The target, a Crp/Fnr family transcriptional regulator from Cyanobacteriota: MTEELLNVTAQPQDVLAKLRENEVFVVNSRRKNGLIIYKAHHAEFAGPGAVVGSIFDTDVTAILPVGDWSIVPPQSAAERQRAYLMRRQWLKLFKNVTEKVDPLQRVQTILNQFENWFDAETVNLLPDRAIAHLVGVLPMTVREVRRKGEW

The starting design, a 91-residue minibinder: SDEELKELLKKMDLEAFIEYLKKLIRKYKGNNKKLKKEADKLKKIVDETEIEEEKKEKMEALTNAVIVAAMYAGMTADEIIKSLEDYAKEM

Here is the predicted structure of the unmutated complex.
């Protein structure tokens, strides 16, 4: 299969529908990309190589692509297993951030990590509410940290 | 050089590649930002190298595990190595 046939560039609403049908995808491991996955009261980030769907995302309500995004179906059981393990690594990253008591520190940490991983332009385009849902703070807290420019 | 690294990567088995990653982690001990940058470069070089596809996928997955671990606030080189070893053990 060609690389173009393996890449899914469909609209977010089409991907969301497939996730609700219990379809499984992997965030392209070769791009600086990811997917913010909204749930009822929080959001999760699936970075490169992470699985999207399955038992992780039965409660998805919306999705937001980040960067040069691409998702593809896993081609084997081995690829699915590696992708499940990678999703757990991304979840642990955000768990470590949310264990910080200070909401300002949470926002500073995630903005620093995302800028280092993506770039400033990509991070500047992320809505305050997306970051707020990722790290369990109010959007006003995100706005204040961005206004000060200290992270 | 990049070409010398590609030739080396073609010869490595996965255990040798894990040891290569550990050496990279130790080299940039105390500087996770630089480690992440170097791991990103390594991932691109692996992608560009003529390696059997399943082995290449595993090398990329191991390198991604280092990248994600290096993003953790305050994670030491020893902790990043442990995270890599735990990931490799389960894959």

The site on the target combines a loop, S29 to K32, with a helical surface. Target R30, K32, R82 and R88 supply positive charge, while L85, M86, W90, L93 and W117 offer nonpolar surface. The binder meets them mainly with helices 3, 4 and 5. All structures and binding effects here come from computation, not measurement. Each round alters the parent, the best design so far.

## Round 1: Position 43

Binder K43, in helix 3, hydrogen-bonds to the backbone of target S29. What follows from K to Y at position 43?

Prediction: The swap is computed to be unfavorable, and the starting design remains the parent. No reliable pose emerges, so we can only suppose that a rigid ring substitutes poorly for lysine's flexible reach.

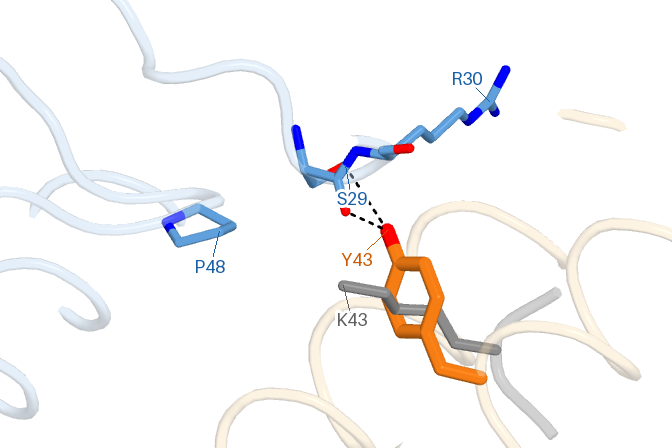
K to Y at position 43, with the old side chain gray, the new one orange, and target S29, R30 and P48 blue. Each close-up shows one of several predicted models, with close polar atoms joined by dashes; a bond that most other predictions lack is treated as absent in the text.

## Round 2: Position 64

In helix 4, binder N64 just grazes target S29, P48 and M86. How does N to E at position 64 fare?

Prediction: It is predicted to be damaging and is dropped. The binder cannot be placed with confidence, but a charge may be costly in this partly nonpolar spot.

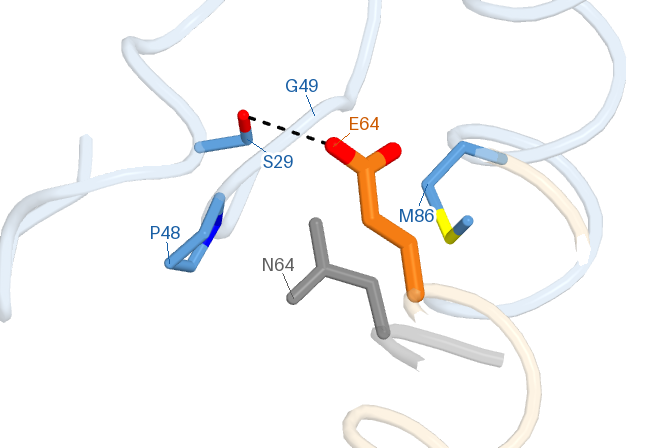
N to E at position 64, with target S29, P48, G49 and M86.

## Round 3: Position 90

Binder E90, in helix 5, rests against target L85 and forms a salt bridge with R88. What does E to D at position 90 do?

Prediction: The computed effect is neutral, and the parent stays. The shorter aspartate keeps target L85 but loses the bridge to R88, which suggests that this bridge contributes little.

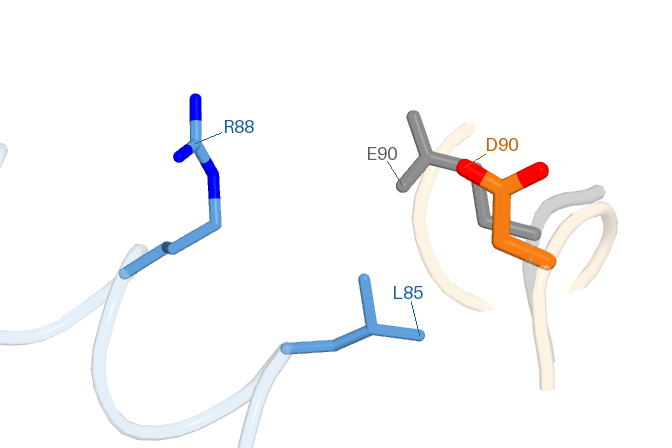
E to D at position 90, beside target L85 and R88.

## Round 4: Positions 72 and 87

Binder Y72, in a loop, hydrogen-bonds to target Q89 and lies against K92 and L93. Binder Y87, in helix 5, hydrogen-bonds to the backbone of target R82 and covers L85 and M86. What happens with Y to M at position 72 plus Y to F at position 87?

Prediction: The pair is computed to be strongly favorable and gives the new parent. Binder M72 contacts target K92, L93 and N96, and binder F87 contacts target L85, M86 and Q89. Elsewhere, binder K36, E54 and V68 gain contacts with target Q113, R82 and M86, respectively. Nonpolar packing may suit this surface better than the tyrosines' hydrogen bonds, though neither swap can be credited alone.

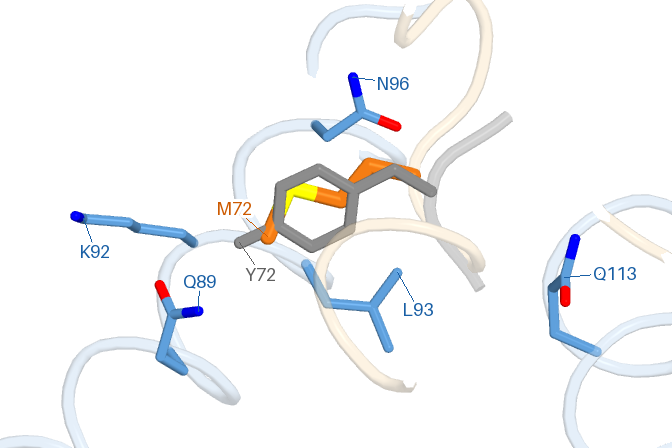
Y to M at position 72, with target Q89, K92, L93 and N96.

## Round 5: Position 64

Binder N64 now hydrogen-bonds to the backbone of target S29 and leans on M86. What about N to Y at position 64?

Prediction: Tyrosine is predicted to be severely damaging, so asparagine stays. With no trustworthy pose, crowding by the large ring is only a plausible explanation.

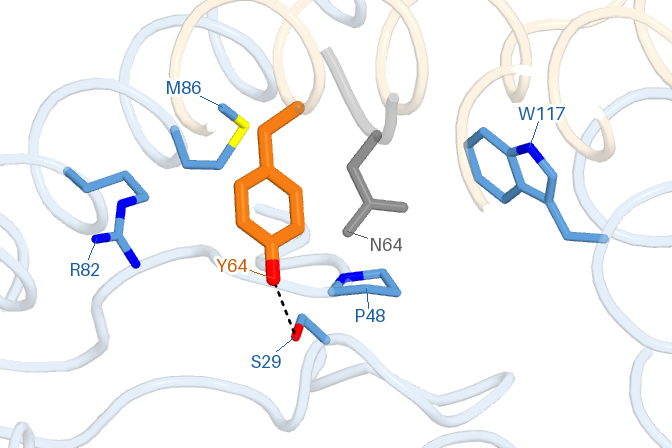
N to Y at position 64, among target S29, P48, M86 and W117.

## Round 6: Position 47

From helix 3, binder D47 makes a salt bridge with target R30. How does the design respond to D to P at position 47?

Prediction: This swap is computed to be unfavorable and is set aside. Proline touches target R30 without pairing with its charge, and binder K36, D40 and N64 lose polar links to target Q113, K32 and S29. Lacking a backbone NH, proline probably also disturbs the helix.

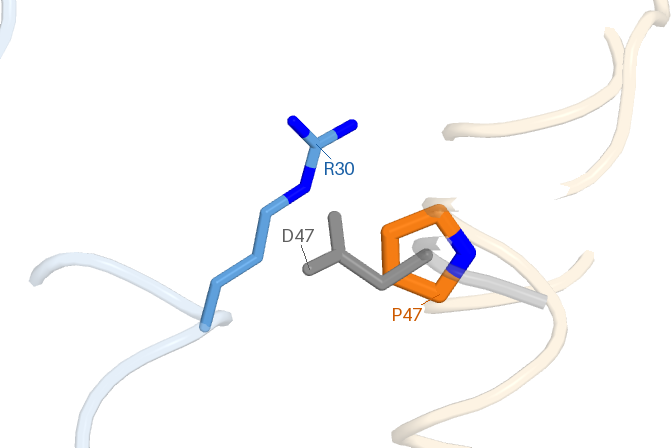
D to P at position 47, next to target R30.

## Round 7: Positions 64 and 72

Binder N64 meets target S29 and M86, while binder M72 meets target K92, L93 and N96. What comes of N to Y at position 64 together with M to Y at position 72?

Prediction: The parent stands, as the combination is predicted to be highly damaging. Its pose is uncertain. Binder Y64 alone already fares very poorly, so this says little about position 72.

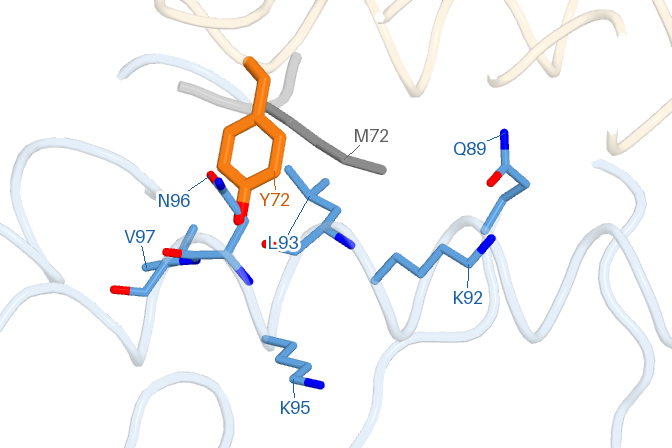
M to Y at position 72, with the variant laid onto the earlier design's pose near target Q89, K92, L93 and N96.

## Round 8: Position 53

Binder E53, in helix 4, also pairs with the charge of target R30. What is the effect of E to I at position 53?

Prediction: It is computed to be strongly unfavorable, and glutamate stays. Isoleucine hardly reaches target R30. Binder K36 picks up target W117, but the polar links to target Q113, K32 and S29 disappear. The salt bridge may help position this whole side of the binder.

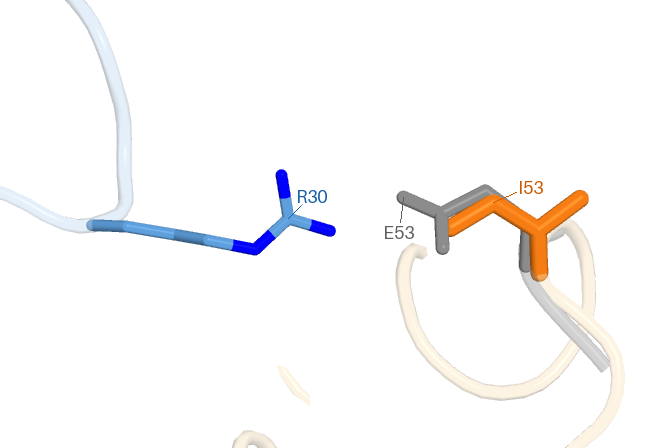
E to I at position 53, with target R30.

## Round 9: Position 71

Binder M71, in helix 4, nestles among target W90, L93, Q113 and W117, and its backbone hydrogen-bonds to Q113. Where does M to H at position 71 lead?

Prediction: Histidine is predicted to be very damaging and is not kept. No dependable pose results, but a polar ring likely fits this largely hydrophobic pocket less well than pliable methionine.

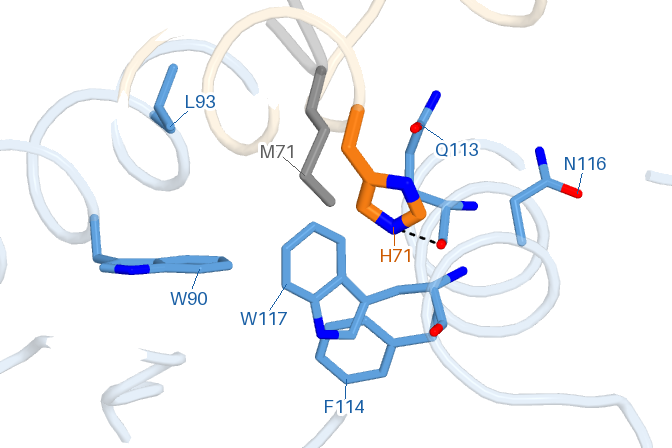
M to H at position 71, among target W90, L93, Q113 and W117.

## Round 10: Position 60

Binder E60, in helix 4, lies along target R30 and forms a salt bridge with it. What should we expect from E to I at position 60?

Prediction: The swap is predicted to be advantageous and joins the parent. Isoleucine fits against target S29 and R30. Binder K36 and D47 gain packing with target W117 and R30, while binder M72 leaves target N96. With binder D47 and E53 already matching the arginine's charge, nonpolar contact may be worth more than another acid.

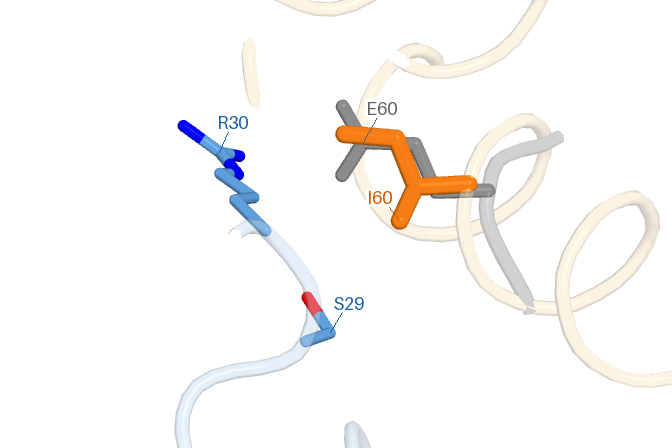
E to I at position 60, beside target S29 and R30.

## Round 11: Position 72

Binder M72 now rests on target K92 and L93. How does M to A at position 72 compare?

Prediction: Alanine is predicted to be tolerated, without displacing the parent. It makes only glancing contact, and binder A73 and E90 lose backbone hydrogen bonds to the target. Binder V68 gains contact with target L93, perhaps compensating. A long side chain seems optional here.

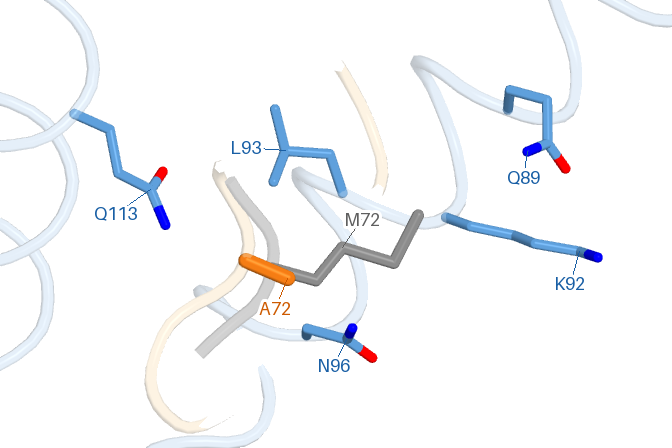
M to A at position 72, with target K92, L93, N96 and Q113.

## Round 12: Positions 37 and 90

Binder K37, in helix 3, has no lasting target contact. Binder E90 touches target L85, pairs with R88 and hydrogen-bonds through its backbone to Q81. What do K to S at position 37 and E to I at position 90 do together?

Prediction: They are computed to be unfavorable, and neither is kept. Binder S37 stays unengaged, and binder I90 lies against target Q81, R82 and L85. Salt bridges vanish from binder D40 to target K32 and from binder E54 and E57 to target R82. Those losses may explain the result, but cannot be pinned on either swap.

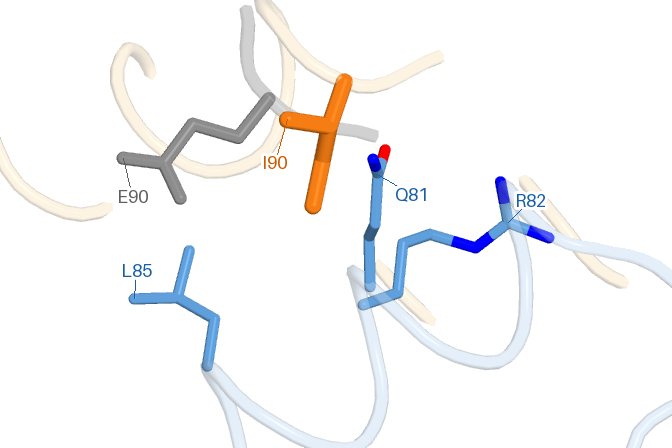
E to I at position 90, with the old binder laid onto the new pose near target Q81, R82 and L85.

## Round 13: Position 35

Binder L35, in helix 3, makes no consistent contact with the target. What does L to Y at position 35 bring?

Prediction: The swap is computed to be neutral, leaving the parent in place. Tyrosine likewise stays off the target, which probably explains why. Binder A65 and V68 gain contacts with target Q89 and L93, to no evident benefit.

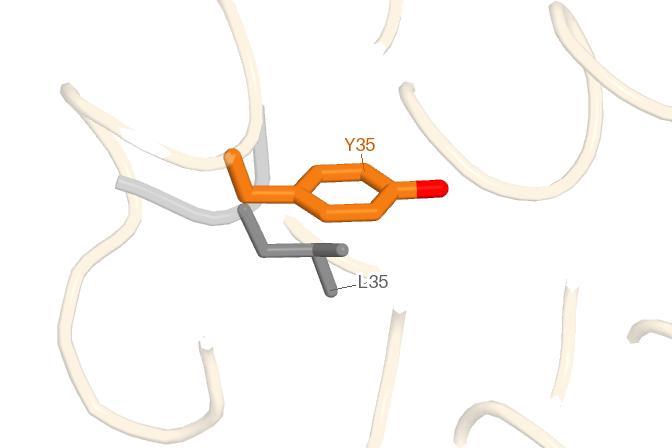
L to Y at position 35, with no target residue near enough to draw.

## Round 14: Position 73

In the loop after helix 4, the backbone of binder A73 hydrogen-bonds to target N96. How does A to P at position 73 turn out?

Prediction: Proline is computed to be favorable and is carried forward. Its ring sits against target N96 and V97 in place of that bond, and binder M71 loses its backbone bond to target Q113. Added packing and a stiffer loop may outweigh those losses.

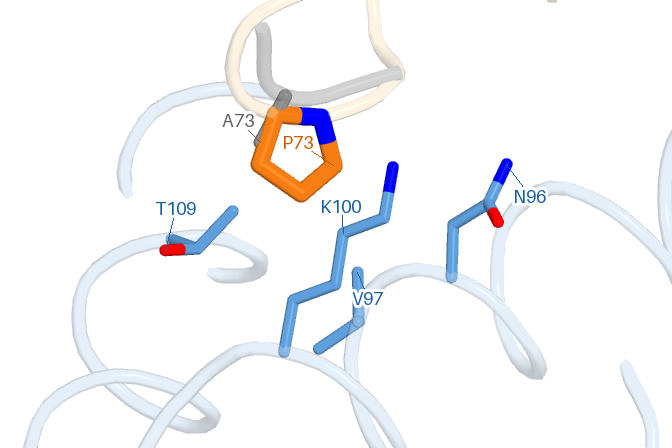
A to P at position 73, with target N96, V97, K100 and T109.

## Round 15: Position 87

Binder F87 covers target L85 and M86. What results from F to R at position 87?

Prediction: The swap is predicted to be severely damaging and is discarded. Arginine touches target L85 and Q89 but leaves M86, and binder K33 and K36 lose target N116 and Q113. A charged group is probably poor cover for this hydrophobic patch.

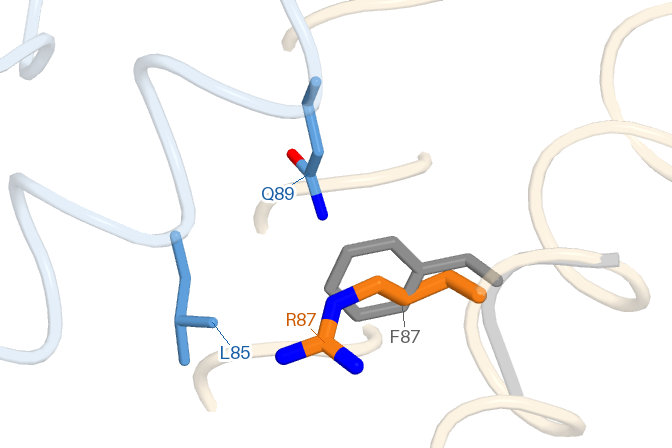
F to R at position 87, with the old binder laid onto the new pose near target L85 and Q89.

## Round 16: Position 87

Take binder F87 again, on target L85 and M86. What about the opposite charge, F to E at position 87?

Prediction: This too is computed to be strongly unfavorable, so phenylalanine remains. The binder adopts a different pose, with glutamate bridging to target R88 and K92 and hydrogen-bonding to Q89. These polar contacts apparently cannot replace the ring's packing.

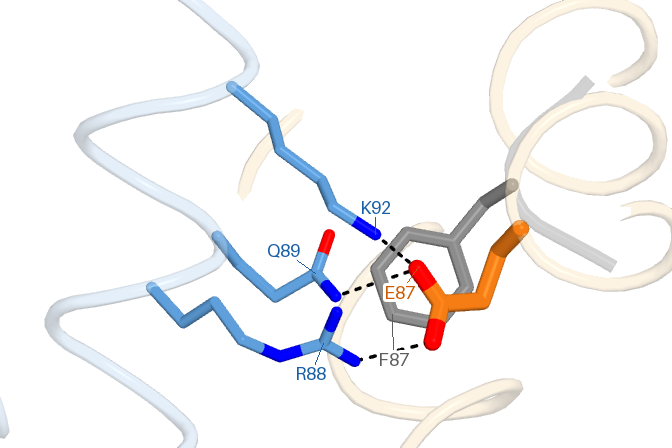
F to E at position 87, with the old binder laid onto the new pose near target R88, Q89 and K92.

## Round 17: Position 64

Binder N64 still bonds to the backbone of target S29 and touches M86. How does N to L at position 64 fare?

Prediction: Leucine is predicted to be tolerated, though the parent keeps asparagine. It contacts target S29, P48, M86 and W117, while binder I60 and V68 give up target S29 and M86, among other shifts. An uncharged side chain of similar size can seemingly trade the hydrogen bond for packing.

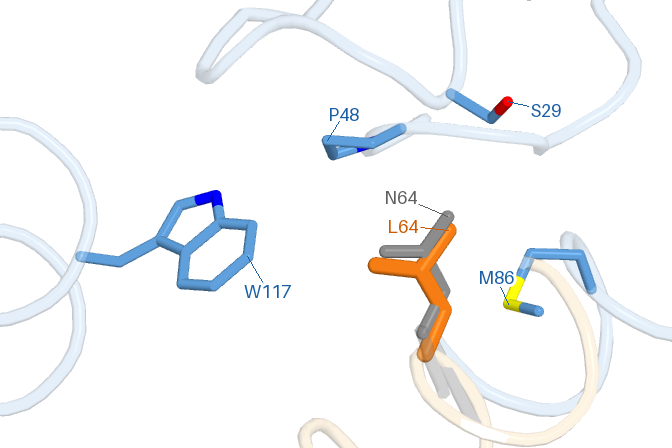
N to L at position 64, among target S29, P48, M86 and W117.

## Round 18: Position 57

Binder E57, in helix 4, forms a salt bridge with target R82 but sits near the like charge of target E79. What follows from E to S at position 57?

Prediction: The computed outcome is about even, and the parent is retained. Serine hydrogen-bonds to target R82, and binder D40 and M71 gain contacts with target W117 and Q113. Losing an attraction and a repulsion together may roughly cancel.

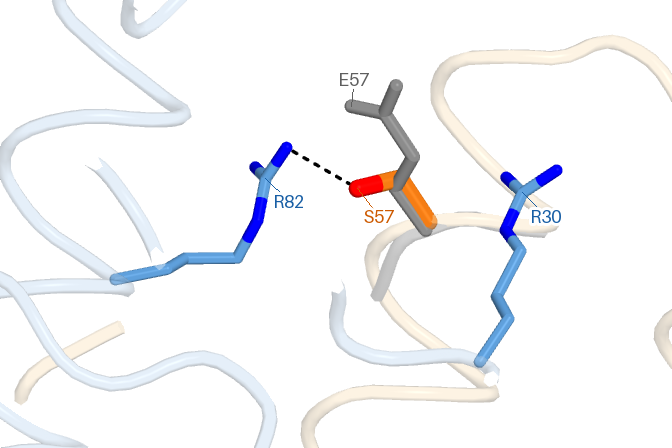
E to S at position 57, with target R30 and R82.

## What the target asks of a binder

The best design overall comes from round 14: SDEELKELLKKMDLEAFIEYLKKLIRKYKGNNKKLKKEADKLKKIVDETEIEEEKKEKMIALTNAVIVAAMMPGMTADEIIKSLEDFAKEM

It carries E to I at position 60, Y to M at position 72, A to P at position 73 and Y to F at position 87, a set predicted to be highly advantageous over the start.

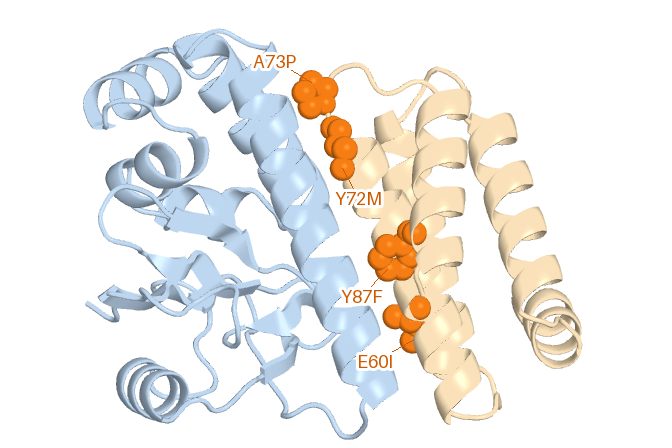
The whole final complex, with the target pale blue, the binder pale orange and side chains that differ from the start as orange spheres.

The predictions favor a nonpolar center: binder M71 among target W90, L93 and W117, and binder F87 over target L85 and M86. Binder I67 and V68 pack alongside, though neither is varied. Toward the edges, they favor isoleucine at binder position 60 against target S29 and R30, and a loop proline at 73 against target N96 and V97.

They also favor acids facing target R30, above all binder E53 and also D47, and possibly the bridges to target K32 and R82. Binder position 64 suits a medium, uncharged side chain, while 35, 57 and 72 show some latitude and 90 accepts either acid. They argue against charge at binder position 87, histidine at 71, tyrosine or glutamate at 64, tyrosine at 43, and proline within the helix at 47.